A phenylalanine on one of the target's helices was the landmark of this site, with side chains from all three CDR loops and the framework of a nanobody gathered around its ring. The target was a plasmid stabilization system protein from Campylobacter, and the binder a 123-residue VHH. Every structure and outcome we'll discuss was computed, and none was measured.

The target sequence: MNIKFSERFHQNLDEILAFIAKDSIEKAVKFRDELYEKISGAAFMPRRFRKNGLTANDNIRDLIFKGYVVIFEISDENIEILGIYKNNLWQKP

The starting nanobody: EVQLVESGGGLVKPGGSLRLSCAASGRTGGILPMAWFRQAPGKEREFVSAISMGGSTFYADSVKGRFTISRDNAKNSLYLQMNSLRAEDTAVYYCAAVAEEYDGGVPEFIMYWGQGTLVTVSS

Co-folded model of the target and the binder:
């Protein structure tokens, strides 16, 4: 199953990477590389990821990464990465 | 484009072992995770194991403790060591890989599959 990235995701990620890069460009590059590898693994078993609680759509899933939530949608042939957002600390178990 | 070719399948008795290999060729520089899937006759293809480029491994519950996945990034090769084989492990085993590719400057992750190698576990 192929993975496509939305324009919104690119905008979200650019802002996050710019924030990290103020501390260290190397940390920003590492964050992006690790994030992309984590997302790429969704291609194998996308439905094992948690259903998104903000929608009634079972095809929209959450991938948690380093305090961020990546939201993606599963279709017949593709996964579309819809965005990446800061996770709320008060929602943790 | 990435091409994946599996090898190492064959006939083995229950309790035996086999080692599968998968060689990647073509534009391999964008390959990220690799995985093994299998499909038994009359069943849907199921996940067996995956390994990230950094070496993190994942296993289906049915194979944990019996199968070991590994990869050689320099050779762009994937391996599956299968021990303590059972009749229910009989299937065609497929290599899969996800590669980062660009379309007009926009990255996409493309999944590639091999043609499969048959493993038969029978007395």
């Amino acid at each position: 199953m192929n993975i496509k990235f939305s324009e919104r995701f690119h905008q979200n990620l650019d802002e996050i990477l710019a924030f990290i890069a103020k501390d260290s460009i190397e940390k920003a590059v590492k964050f992006r590389d690790e994030l992309y590898e984590k997302i790429s693994g969704a291609a194998f078993m996308p439905r094992r990821f948690r259903k998104n609680g903000l929608t009634a759509n079972d095809n929209i899933r959450d991938l948690i990464f380093k305090g961020y939530v990546v939201i993606f949608e599963i279709s017949d042939e593709n996964i579309e990465i819809l965005g990446i957002y800061k996770n709320n600390l008060w929602q943790k178990p | 484009e990435v091409q994946l070719v599996e090898s190492g399948g064959g006939l083995v008795k229950p309790g035996g072992s086999l080692r599968l290999s998968c060689a990647a060729s073509g534009r391999t520089g964008g390959i990220l995770p690799m995985a093994w899937f299998r499909q038994a006759p009359g069943k849907e293809r199921e996940f067996v194991s995956a390994i990230s480029m950094g070496g993190s491994t994942f296993y289906a519950d049915s194979v944990k403790g019996r199968f070991t996945i590994s990869r050689d990034n320099a050779k762009n090769s994937l391996y599956l060591q299968m021990n303590s084989l059972r009749a229910e492990d009989t299937a065609v085993y497929y290599c899969a890989a996800v590669a980062e590719e660009y379309d007009g400057g926009v990255p996409e992750f493309i999944m590639y599959w091999g043609q499969g190698t048959l493993v038969t576990v029978s007395s």

We'll number residues sequentially along each chain, without an antibody scheme. Our landmark was target Phe44, with Tyr36, Glu37 and Ser40 nearby on the helical surface. The binder's CDR3 also reached a target strand running from Asn2 to Phe5. Each mutant was made from, and compared with, the best design so far, which I'll call the current lead.

## Mutant 1: A35V

Let's begin in CDR1, where binder Ala35 rested against target Phe44 and A35V gave it two more methyl groups. Predicted affinity decreased sharply. No reliable binding pose emerged, so we can only infer that a branched side chain had too little room beside the ring.

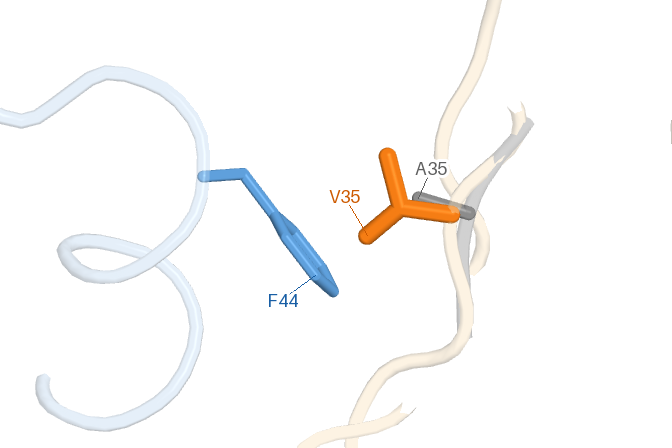
A35V overlaid on the earlier pose beside target Phe44, with the old side chain in gray, the new one in orange and the target in blue. These views use one predicted model apiece and draw its polar contacts as dashes; the text counts only contacts that most of the models share.

## Mutant 2: G54F and F109R

Binder Gly54, in CDR2, only grazed target Glu37. Binder Phe109, in CDR3, lay among target Ile3, Phe5, Tyr36, Ile39 and Ser40, and shared a backbone hydrogen bond with Ile3. With G54F and F109R together, the design ranked lower and could not be placed with confidence. A charge in that largely hydrophobic pocket was a plausible cause, although the two mutations were not separated.

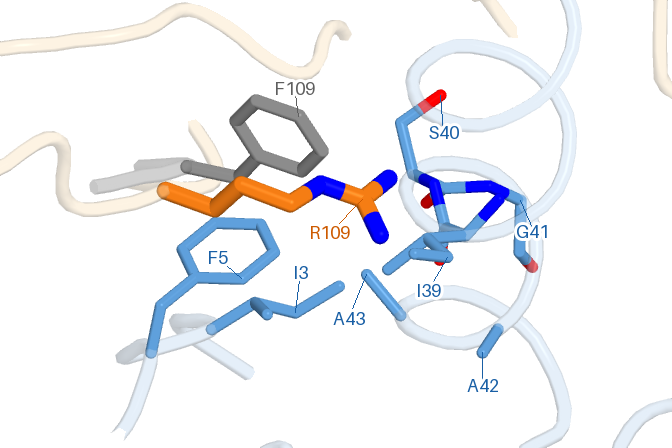
F109R overlaid on the earlier pose, among target residues including Ile3, Phe5, Ile39 and Ser40.

## Mutant 3: E100M

E100M replaced a CDR3 glutamate that formed a salt bridge with target Arg32 and leaned on target Tyr36. The change was expected to enhance affinity, and this mutant became the current lead. Met100 gave up the salt bridge but stayed against Tyr36, while binder Phe47 gained contact with target Phe44. An exposed ion pair often contributes little, so a nonpolar neighbor for the tyrosine may have been worth more.

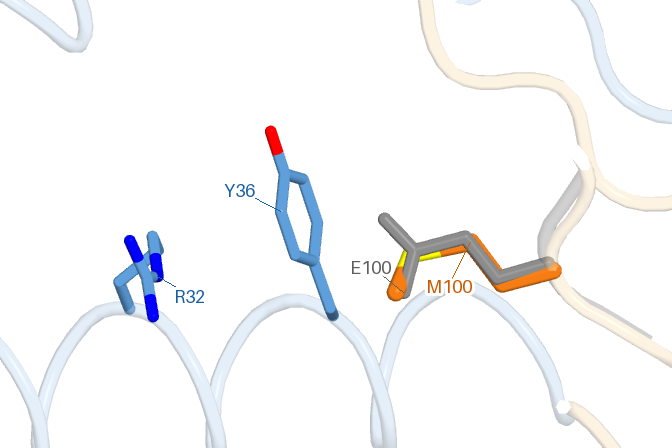
E100M with target Arg32 and Tyr36.

## Mutant 4: M34W

Back in CDR1, M34W enlarged a methionine that only brushed target Phe44. This was expected to hurt, and the current lead stood. The tryptophan made no better contact, and binder Phe47, Val98 and Met100 lost their packing against target Phe44, Ser40 and Tyr36, respectively. In this design, the added bulk may have shifted its surroundings.

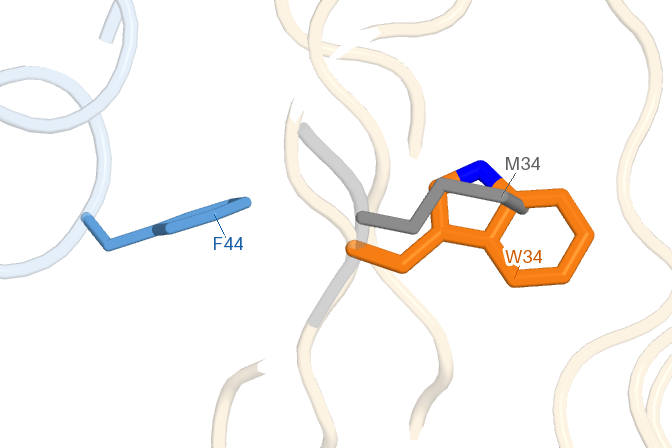
M34W beside target Phe44.

## Mutant 5: P107V

Binder Pro107 sat against target His10, and P107V exchanged this CDR3 residue for valine. The mutant ranked higher and took over as the current lead. Val107 left His10 and made only glancing contact with target Phe5, so the contacts did not explain the gain. Perhaps removing proline's backbone constraint let the loop settle more comfortably.

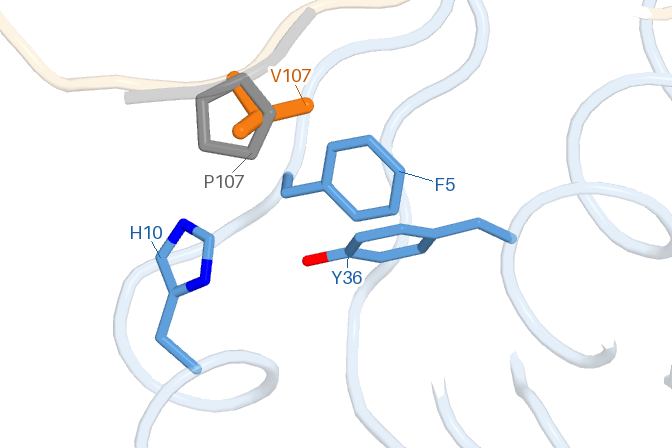
P107V with target Phe5, His10 and Tyr36.

## Mutant 6: P33W

Another binder proline, Pro33 in CDR1, lay against target Ser40 and Phe44. P33W put the largest side chain there, and it was predicted to be severely damaging.

Yet the new contacts looked attractive. Trp33 formed hydrogen bonds with target Ser40 and the backbone of Glu37, and pressed against Ser40, Gly41 and Phe44. Elsewhere, binder Phe58 reached target Arg48, while binder Val98 lost target Ser40. Fitting in the indole may have strained the interface, but the contacts alone did not account for so large a drop.

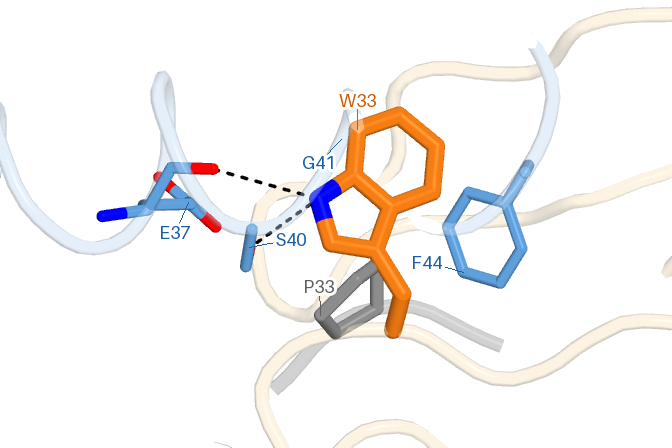
P33W with target Glu37, Ser40, Gly41 and Phe44.

## Mutant 7: P33S

P33S took the same proline, still against target Ser40 and Phe44, and made it small and polar. Predicted affinity increased, and the mutation joined E100M and P107V in the current lead. Ser33 kept the Phe44 contact and formed a hydrogen bond with Ser40. Since tryptophan had also bonded to Ser40, the likely advantage was making that bond without adding bulk.

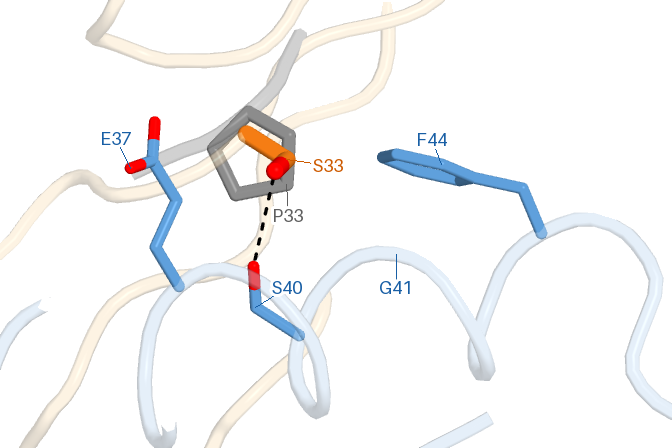
P33S with target Glu37, Ser40, Gly41 and Phe44.

## Mutant 8: M53Y and M111Y

Next, two binder methionines became tyrosines. Met53, in CDR2, had used its backbone to hydrogen-bond with target Glu37. Met111, in CDR3, had done likewise with target Asn2, and lay against Ala43 and Phe44. The pair was expected to reduce affinity greatly.

Tyr53 kept its bond. Tyr111 kept its packing but traded Asn2 for a hydrogen bond to the backbone of target Ser40. Around them, binder Leu32 and Ser33 lost their interactions with Ser40, and binder Ala50 left Phe44. New contacts joined binder Leu32, Met100 and Tyr102 to target Glu37, Asp33 and Arg32, respectively. That suggested an unfavorable rearrangement, which we cannot assign to either mutation alone.

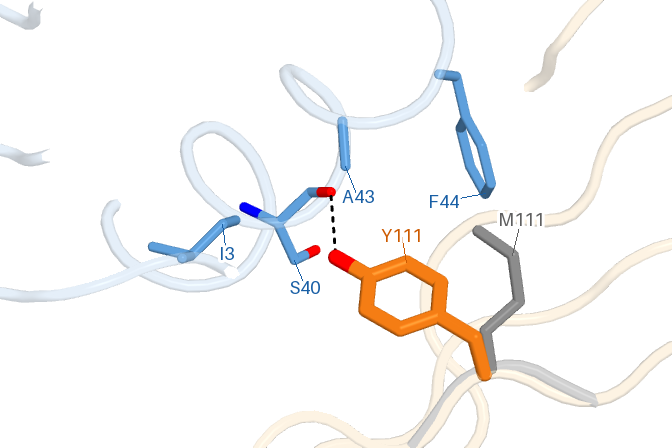
M111Y with target Ile3, Ser40, Ala43 and Phe44, the old binder overlaid on the new pose.

## Mutant 9: F109T

F109T removed the binder ring that nestled between target Ile3 and Phe5 on the strand and Tyr36, Ile39 and Ser40 on the helix. The mutant ranked far lower than the current lead, and its position on the target was uncertain. Threonine was probably too short and too polar to fill that space.

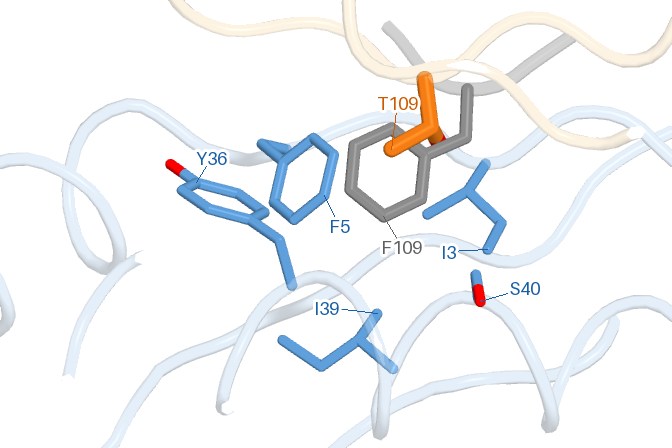
F109T with target Ile3, Phe5, Tyr36, Ile39 and Ser40.

## Mutant 10: L32Y and M34Y

Here CDR1 received two tyrosines, replacing Leu32, which rested on target Ser40, and Met34, which scarcely reached target Phe44. The combination was predicted to be damaging. Tyr32 lay against target Tyr36 and Glu37 instead of Ser40, while Tyr34 stayed at the margin. Leaving Ser40 may have mattered, though either mutation could have been responsible.

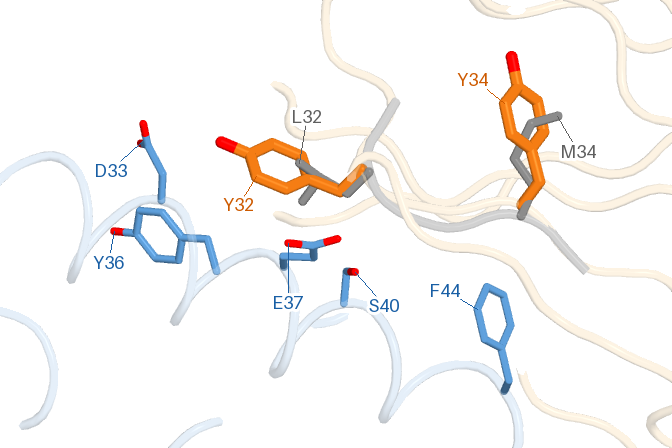
L32Y and M34Y with target Asp33, Tyr36, Glu37, Ser40 and Phe44.

## Mutant 11: M34W

M34W then returned, now in a binder carrying Ser33 and Val107, where Met34 still only skimmed target Phe44. It was predicted to be tolerated, ranking about level with the current lead, which stayed in place. Trp34 again hardly met the target. Its earlier penalty therefore seemed to depend on the surrounding sequence.

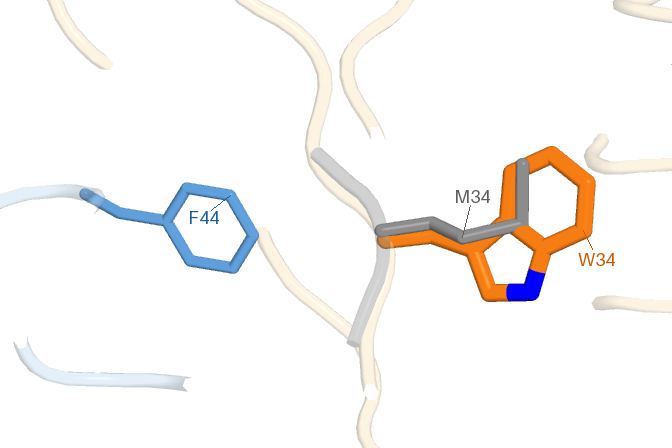
M34W next to target Phe44.

## Mutant 12: F109Y

F109Y added just a hydroxyl to the binder ring seated among target Ile3, Phe5, Tyr36, Ile39 and Ser40. Predicted affinity decreased steeply, and no dependable pose was found. Being aromatic was evidently not enough. The pocket may have offered neither room for the hydroxyl nor a partner to repay the cost of stripping away its water.

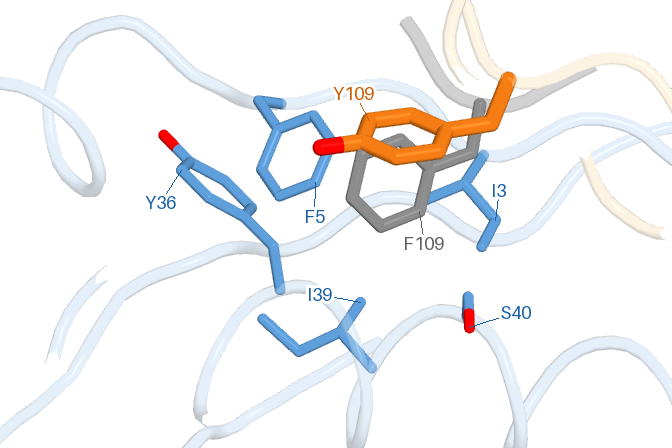
F109Y with target Ile3, Phe5, Tyr36, Ile39 and Ser40.

## Mutant 13: S33D and V107A

S33D put a charge where binder Ser33 hydrogen-bonded with target Ser40 and touched Phe44. V107A trimmed binder Val107, which by now sat against target Phe5. Together they were expected to hurt badly, and the modelled complex was too uncertain to read. A carboxylate beside Phe44 and lost packing on Phe5 were both possible costs, and neither was tested alone.

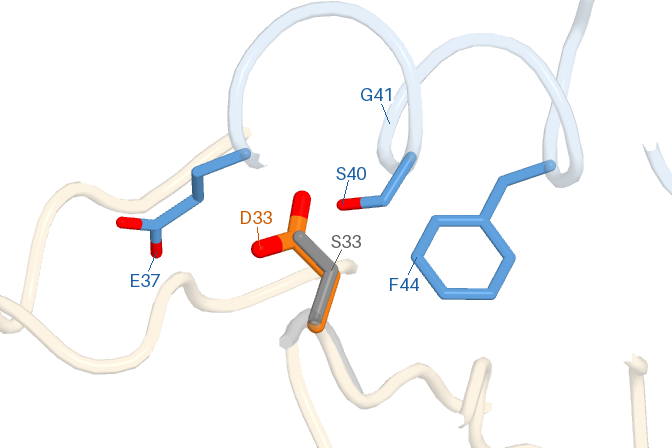
S33D with target Glu37, Ser40, Gly41 and Phe44.

## Mutant 14: M111I

Binder Met111 lay across target Ala43 and Phe44, its backbone bonded to target Asn2. M111I kept the position hydrophobic but made it branched. This mutant ranked lower. Ile111 held on to Asn2 and Phe44 but touched target Met1 in place of Ala43, and a salt bridge gained between binder Glu108 and target Lys4 did not compensate. Methionine's slender, flexible chain probably suited the surface near Ala43 better.

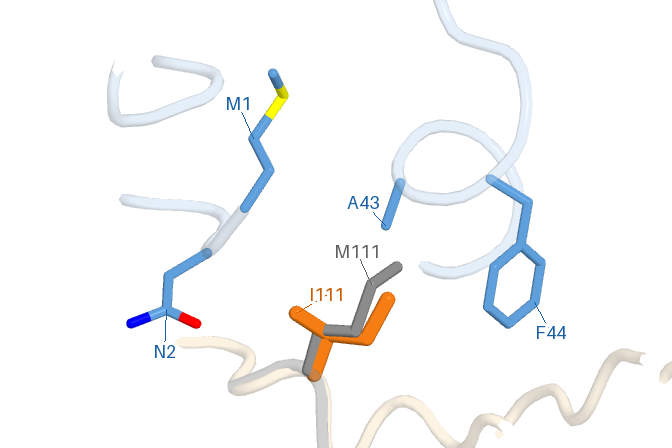
M111I with target Met1, Asn2, Ala43 and Phe44.

## Mutant 15: G54N and F109S

G54N altered a binder glycine whose backbone now hydrogen-bonded with target Glu37, and F109S took the ring out of the pocket around target Ile3, Phe5 and Ile39. The pair was predicted to be highly damaging, leaving no trustworthy pose. An emptied pocket would fit the other results at position 109, although losing glycine's flexibility could also have contributed.

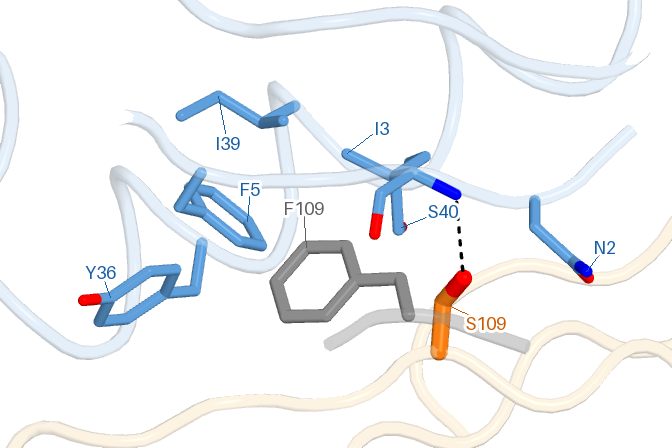
F109S with target Asn2, Ile3, Phe5, Tyr36, Ile39 and Ser40.

## Mutant 16: M34W and F58E

This mutant paired M34W with F58E in CDR2. Both old binder residues made only faint contact, Met34 with target Phe44 and Phe58 with target Arg48. The combination was predicted to be advantageous, and both mutations entered the current lead. Glu58 formed a salt bridge with Arg48, while Trp34 remained peripheral. Because M34W alone had made no clear difference in this same background, the new charge pair was the likelier source of the gain.

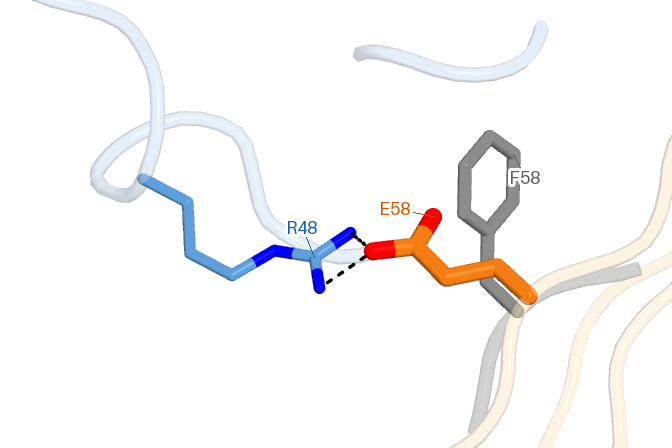
F58E with target Arg48.

## Mutant 17: L32R

L32R swapped the CDR1 leucine resting on target Ser40 for a long, positively charged side chain. It was expected to reduce affinity and was not kept. The binder's arginine only grazed target Glu37 and Ser40, forming no salt bridge, and binder Glu108 lost contact with target Lys4. Useful packing had apparently been given up for little in return.

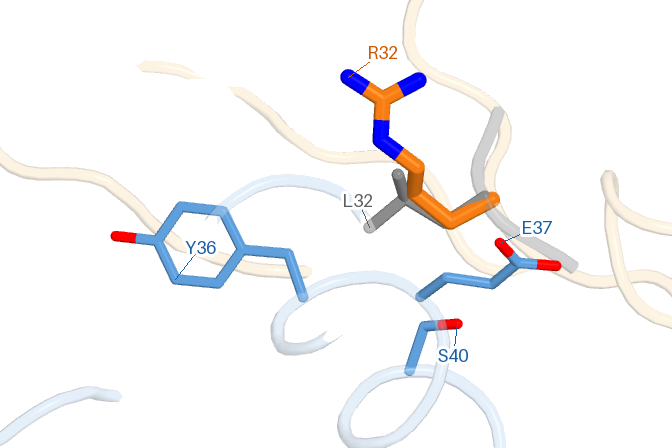
L32R with target Tyr36, Glu37 and Ser40.

## The design and its target

The best design overall was mutant 16, carrying P33S, M34W, F58E, E100M and P107V. It ranked far higher than the starting nanobody, and its interface was predicted with confidence.

Its sequence: EVQLVESGGGLVKPGGSLRLSCAASGRTGGILSWAWFRQAPGKEREFVSAISMGGSTEYADSVKGRFTISRDNAKNSLYLQMNSLRAEDTAVYYCAAVAMEYDGGVVEFIMYWGQGTLVTVSS

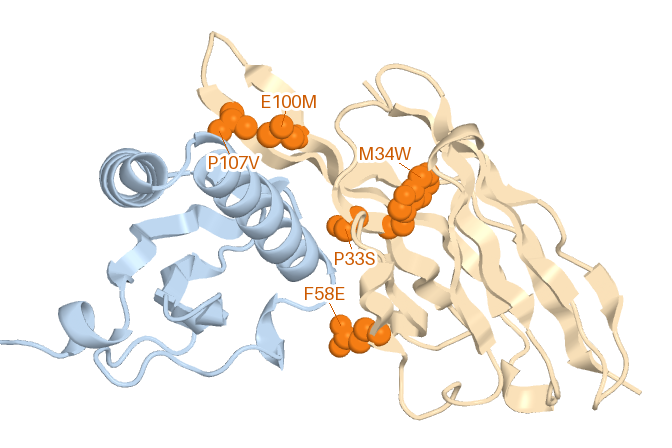
The whole final complex, with the target in pale blue, the binder in pale orange and the side chains that differ from the start as orange spheres.

So what did this target want? The predictions most consistently favored phenylalanine at binder position 109, filling the pocket between strand and helix while its backbone paired with target Ile3. Every replacement tried there ranked lower, even tyrosine. Around target Phe44, they favored a close fit, with a small hydrogen-bonding serine at binder position 33, alanine at 35 and flexible methionine at 111. Binder Phe37, Phe47, Ala50 and Val98 completed that surface but were never varied.

Farther out, the predictions favored nonpolar side chains at binder positions 32, 100 and 107, namely leucine, methionine and valine, facing target Ser40, Tyr36 and Phe5. They also appeared to favor an acid at 58, opposite target Arg48, while tryptophan at 34 was merely tolerated in the later designs. What they suggested avoiding was added bulk or branching in the residues seated against Phe44, large side chains at 32 that gave up packing on Ser40, and any smaller or more polar substitute for binder Phe109.